# Mutating a nanobody against a bacterial FMN-binding domain-containing protein

The target is a bacterial FMN-binding domain-containing protein, possibly a single domain of it.

Target sequence: MSRLFPDARDYRTVALPLSAEKRDRIEERTGEEILPGQREEYQYYEMLNRDGVVIGYTQAVTQRGEFGAIEFVFGMDTTHTINTIYIQRARERDRTFRQDEFLETFVGLGIEGIDTLEDPAGEDATIATTGVTVGVRKALVSFEELVLAD

Starting nanobody, numbered sequentially along the chain: DVQLVESGGGSVQAGGSLRLSCAASGKTSSIQTMGWFRQAPGKEREGVAAGWVGGDYTYYADSVKGRFTVSLDNAENTVYLQMNSLKPEDTALYYCAASRRYLKGEIEPSDFKYWGQGTQVTVSS

All structures and outcomes here come from computational prediction rather than laboratory measurement.

## R100→Y

What happens when tyrosine replaces R100 in the nanobody's CDR3 loop?

The modelled interface deteriorates. R100 lies against target E101, E104 and T105 and forms a salt bridge with E104, whereas the mutant has no reliable pose. Losing a positive charge beside these glutamates is a plausible cause. The starting nanobody remains the working design.

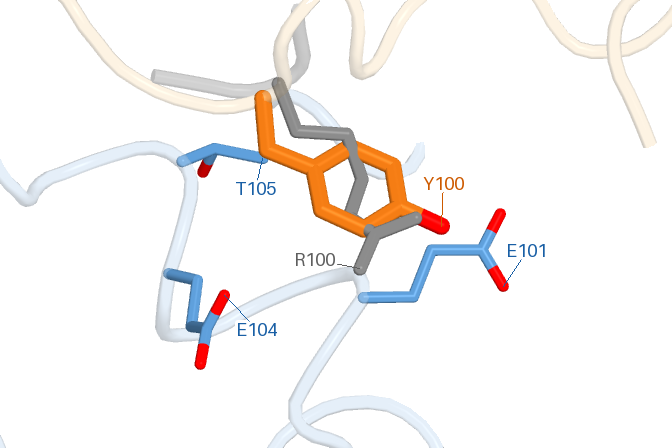
R100→Y near target E101, E104 and T105, with the old side chain gray, the new one orange and target residues blue. These views use one predicted model apiece and draw its polar contacts as dashes; the text counts only contacts that most of the models share.

## R100→F

How does phenylalanine fare at the same position?

This mutant is expected to be a weaker binder, so R100 stays. Its placement is also uncertain. Neither aromatic ring can form the salt bridge to target E104, which suggests that charge matters here in the starting pose.

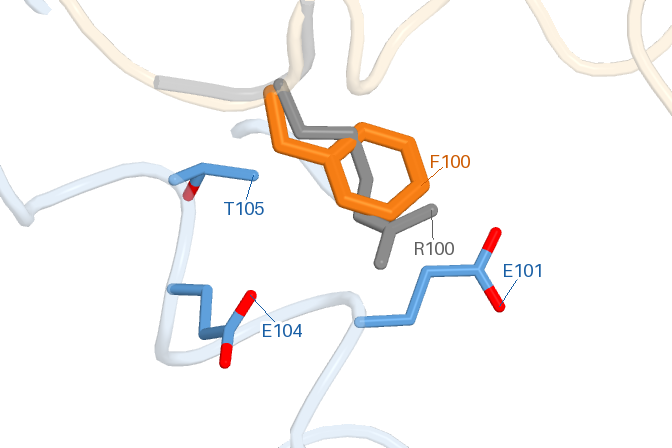
R100→F beside target E101, E104 and T105.

## K104→S

What follows from exchanging K104 in CDR3 for serine?

The modelled interface improves greatly, and K104→S enters the working design. Lysine makes a hydrogen bond to target T81 and a salt bridge to E112. Serine instead rests against target L109 and G110, hydrogen-bonds to the backbone of G110 and E112, and pairs its own backbone with that of G108.

The pose also shifts. Nanobody W52 trades target E112 for L109 and L117, and nanobody Q32 reaches target P120. Nanobody K27 loses its salt bridge to target D124, and nanobody S29 its hydrogen bond to target P120. The small side chain probably lets CDR3 settle closely along the target loop.

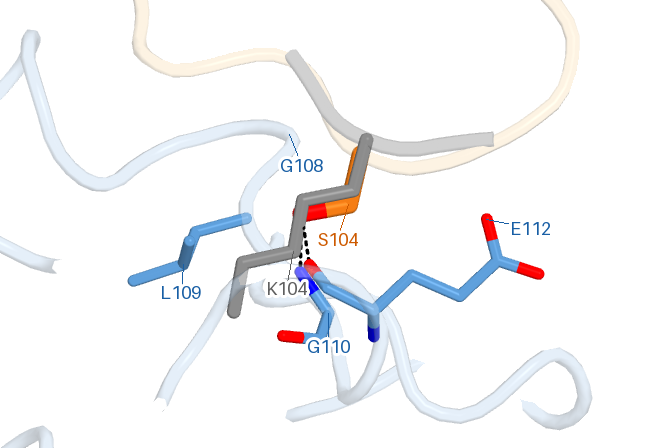
K104→S with target G108, L109, G110 and E112, the old binder overlaid on the new pose.

## W52→Y

What does tyrosine do in place of W52 in CDR2?

A much weaker binder is expected, and W52 is retained. Tryptophan covers target L109, G113 and L117, while the mutant cannot be placed with confidence. The smaller, more polar ring may cover this hydrophobic patch poorly.

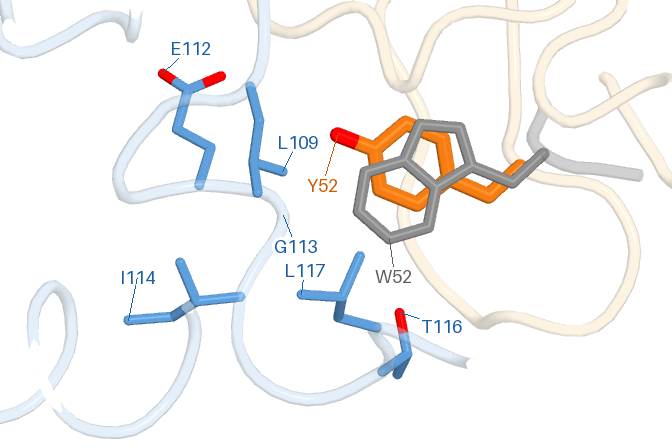
W52→Y among target L109, G113, L117 and their neighbors.

## S104→R

How does the design respond to arginine at nanobody position 104?

Its modelled interface deteriorates, so serine stays. Arginine touches target T81, forms a salt bridge with E112 and hydrogen-bonds to the G108 backbone, but gives up serine's backbone pairing. The pose shifts toward the starting contacts, with nanobody W52 leaving target L109 and L117. Both long, positive side chains seem to reach E112 at the expense of a better overall fit.

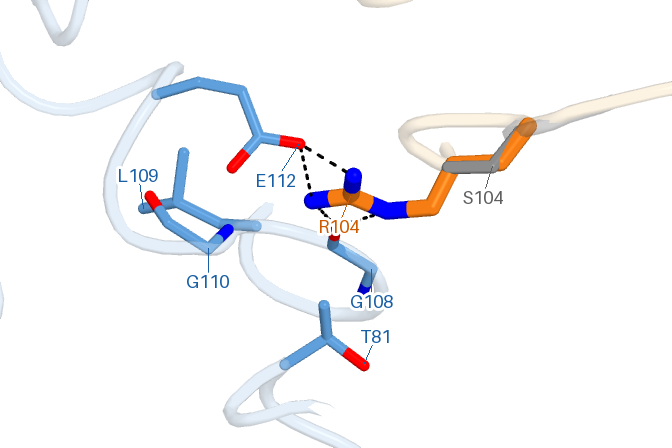
S104→R with target T81, G108, L109, G110 and E112, the old binder overlaid on the new pose.

## R100→K

With S104 in place, what does changing nanobody R100 to lysine do?

The modelled interface is essentially unchanged, and the working design keeps R100. In this pose either side chain only grazes target T105, which probably explains why a swap that preserves the charge matters so little.

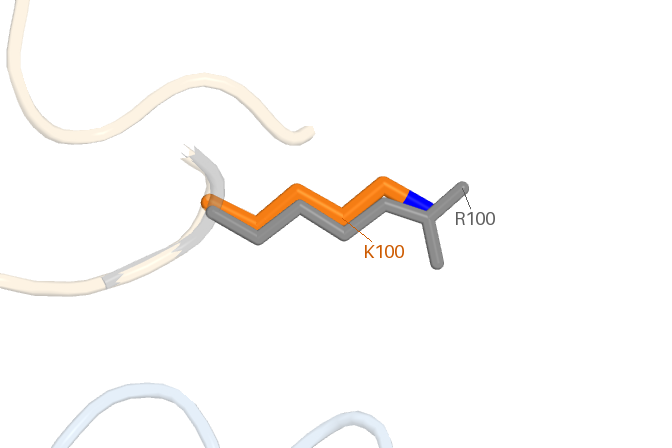
R100→K, with no target residue near enough to draw.

## Y57→S

What is the effect of serine in place of CDR2's Y57?

The modelled interface deteriorates sharply, and the mutation is dropped. Tyrosine hydrogen-bonds to target E112 and lies against E112 and G113. The mutant has no dependable pose, perhaps because serine offers a hydroxyl without the ring's reach or surface.

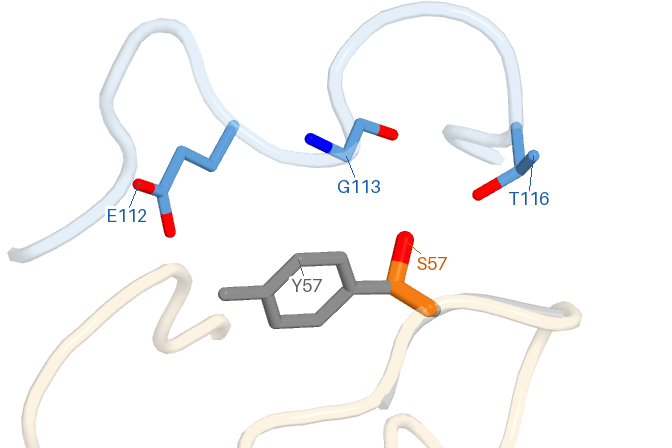
Y57→S overlaid on the earlier pose, with target E112, G113 and T116.

## Q32→E

What if Q32 in CDR1 becomes glutamate?

The mutant is expected to be a far weaker binder, so Q32 remains. Glutamine sits against target T105 and P120, but with glutamate no clear pose emerges. Their shapes are similar, so the likely problem is a new negative charge facing an acidic target.

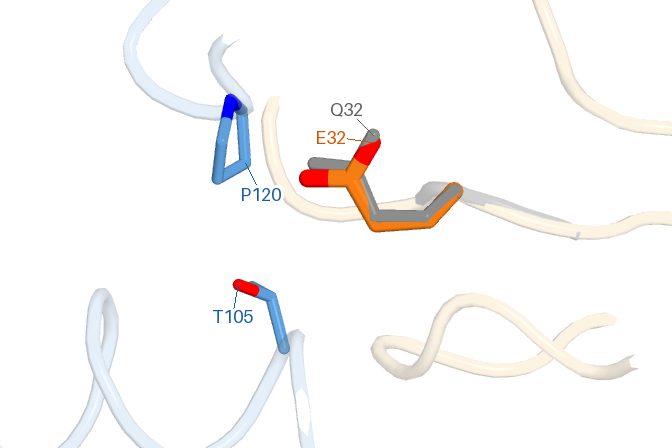
Q32→E overlaid on the earlier pose, with target T105 and P120.

## Y102→P

How does proline fare in place of Y102 in CDR3?

Predicted binding is much weaker, and proline is set aside. Y102 makes backbone-to-backbone hydrogen bonds with target T105 and L109, contacts L109, L117 and P120, and hydrogen-bonds to the E118 backbone. Proline lacks a backbone NH and constrains the loop, which may explain why the mutant finds no convincing pose.

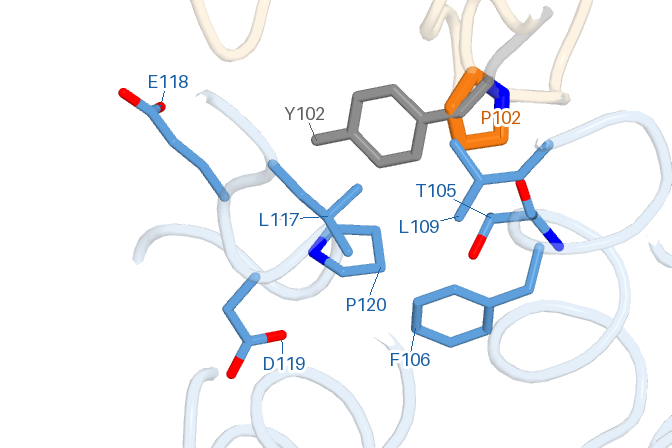
Y102→P overlaid on the earlier pose, with target residues including T105, L109, L117 and P120.

## Y102→A

And what about alanine at that position?

Again the modelled interface deteriorates greatly, leaving the working design as it is. Alanine can still make backbone hydrogen bonds, yet the pose is unreliable. The position therefore appears to need side-chain bulk against target L117 and P120.

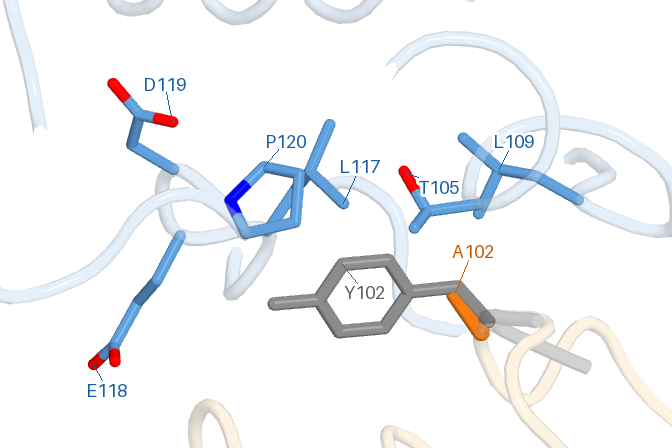
Y102→A overlaid on the earlier pose, with target T105, L109 and L117 through P120.

## Y102→I

What does isoleucine do there?

This mutant is expected to be a stronger binder and becomes the working design. Isoleucine preserves the backbone bonds to target T105 and L109 and the packing against L117 and P120. It trades packing on L109 for T105 and loses the E118 hydrogen bond, while nanobody D56 loses its packing against target T116. A branched hydrophobic side chain seems to fit this spot better than a long ring.

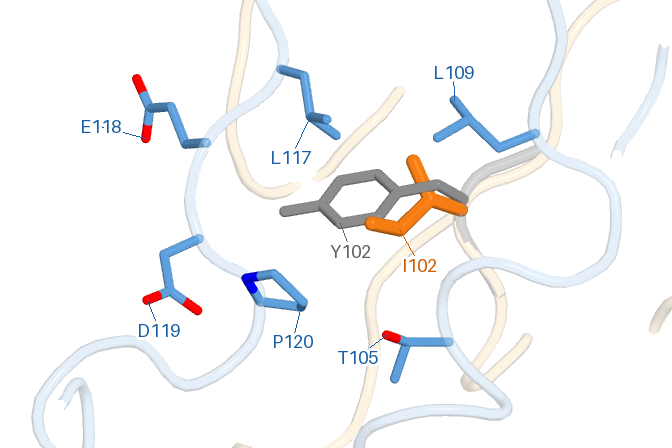
Y102→I with target T105, L109 and L117 through P120.

## W52→N and D56→N

What happens when W52 and D56 in CDR2 both become asparagine?

The modelled interface deteriorates severely, and neither mutation is kept. W52 covers target L109, G113 and L117, and D56 hydrogen-bonds through its backbone to target T116. The mutant has no trustworthy pose. Losing the large ring is a likely cause, given W52→Y, but the two effects cannot be separated.

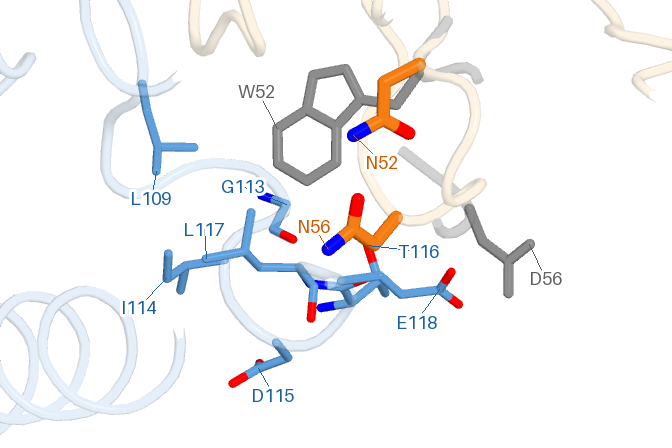
W52→N and D56→N overlaid on the earlier pose, with target L109 and G113 through E118.

## D56→Y

How does changing only nanobody D56, to tyrosine, turn out?

A far weaker binder is predicted, so D56 stays. The mutant's placement is uncertain, and the contacts do not explain why: the bond to target T116 uses the nanobody backbone, which tyrosine also offers.

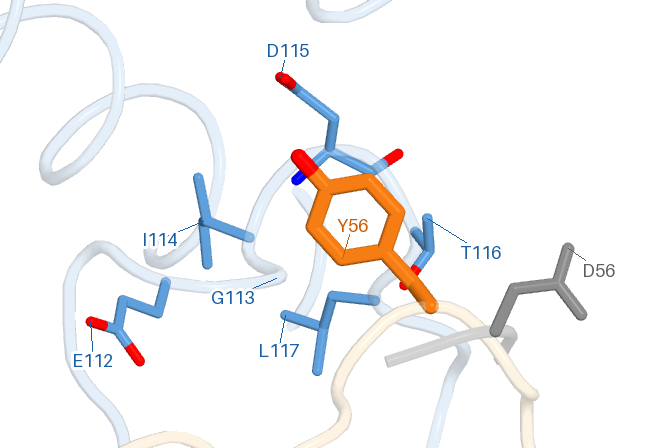
D56→Y overlaid on the earlier pose, with target E112 through L117.

## G55→F and R100→S

What comes of combining G55→F in CDR2 with R100→S in CDR3?

Expected binding falls steeply, and both mutations are discarded. G55 only brushes target T116 and E118, as R100 does target E101 and T105, yet the mutant has no settled pose. Phenylalanine might crowd or distort CDR2, but neither mutation is tested alone.

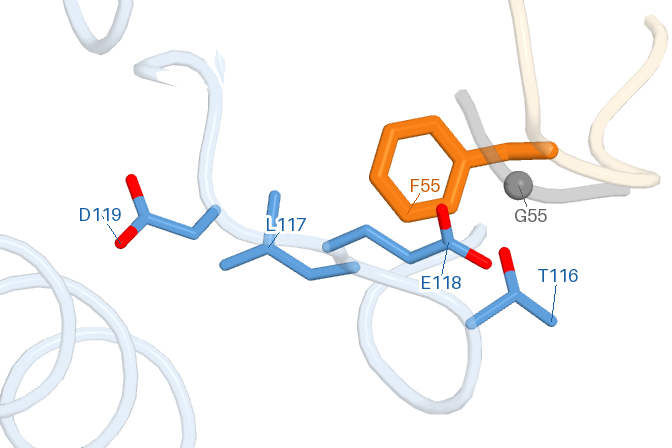
G55→F overlaid on the earlier pose, with target T116 through D119.

## Y57→E

What does glutamate do in place of nanobody Y57?

The modelled interface deteriorates greatly, and tyrosine is kept. No reliable pose replaces the one in which the ring meets target E112 and G113. As with serine, the missing ring probably matters, and repulsion from E112 may add to the cost.

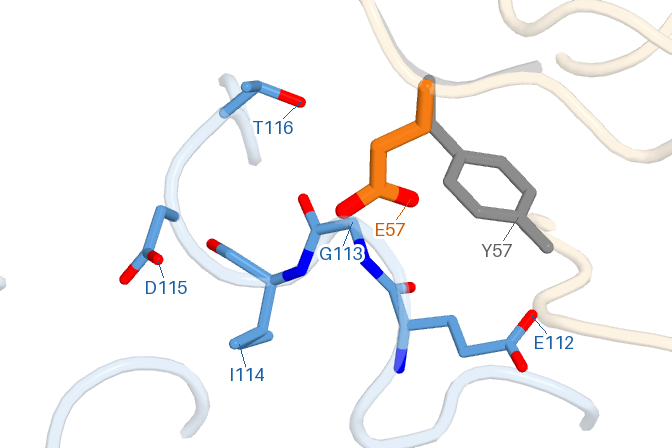
Y57→E overlaid on the earlier pose, with target E112 through T116.

## G54→R and E106→P

How does the design fare with G54→R in CDR2 and E106→P in CDR3?

The modelled interface improves, and both mutations join the working design. Glycine scarcely reaches target T116 and E118, whereas arginine lies along E118, P120 and G122. Nanobody D56 regains its packing on target T116, and nanobody I102 now meets target F106.

Nanobody position 106 has no consistent target contact before or after. Arginine may suit the acidic surface, while the proline mutation may stiffen CDR3 or help by removing a negative charge, so the credit belongs to the pair.

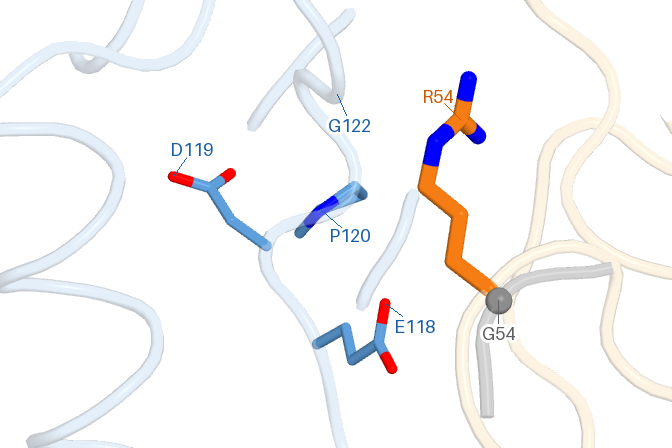
G54→R with target E118, D119, P120 and G122.

## I102→Y

In this new setting, what happens if nanobody I102 returns to tyrosine?

The mutant is expected to be a weaker binder, so isoleucine stays. Tyrosine recovers packing on target L109 and the hydrogen bond to the E118 backbone, but loses packing on T105 and F106. The backbone pairing persists, again suggesting that side-chain fit makes the difference.

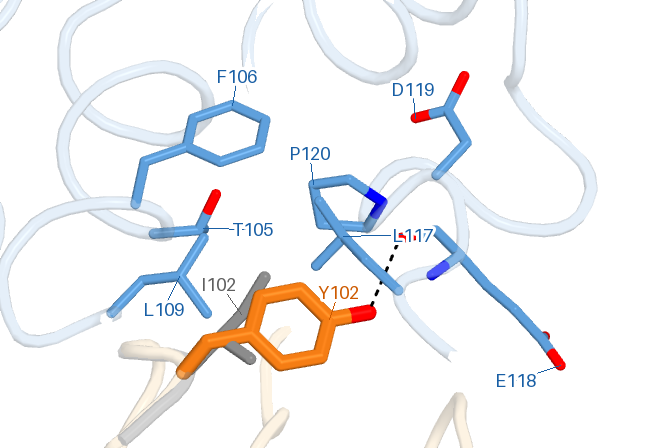
I102→Y with target T105, F106, L109 and L117 through P120.

## What this target wants from a binder

The best design carries G54→R, Y102→I, K104→S and E106→P. Its interface is confidently modelled, and it is expected to be a much stronger binder than the starting nanobody.

Final sequence: DVQLVESGGGSVQAGGSLRLSCAASGKTSSIQTMGWFRQAPGKEREGVAAGWVRGDYTYYADSVKGRFTVSLDNAENTVYLQMNSLKPEDTALYYCAASRRILSGPIEPSDFKYWGQGTQVTVSS

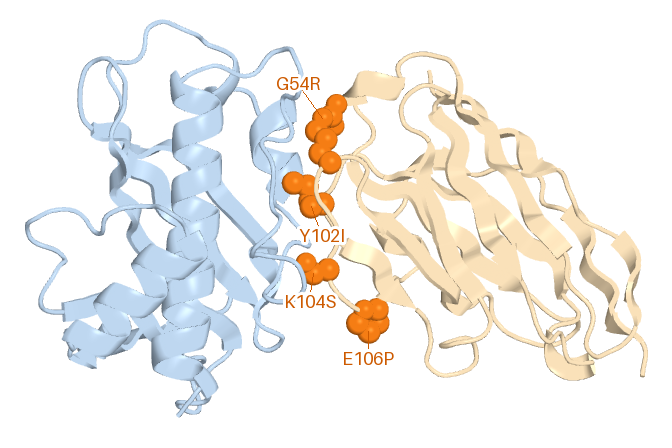
The final complex, with the target pale blue, the nanobody pale orange and side chains that differ from the start as orange spheres.

The predictions favor a CDR3 that pairs its backbone with target T105, G108 and L109. That arrangement does best with a small polar serine at nanobody position 104 and a branched hydrophobic isoleucine at 102, facing target F106, L117 and P120.

In CDR2, they favor large aromatics: W52 over target L109 and L117, and Y57 beside target E112 and G113. Nanobody D56 is worth keeping against target T116, as is neutral Q32 in CDR1 against target T105 and P120. Nanobody R54, which extends the interface to target G122, is favored in combination with nanobody P106.

On the nanobody, the predictions argue against long positive side chains at 104, alanine or proline at 102, a smaller ring at 52, loss of the ring at 57, glutamate at 32, tyrosine at 56, and G55→F paired with R100→S. Although the target is acidic, a close fit along its loop appears to be worth more than a salt bridge to its E112.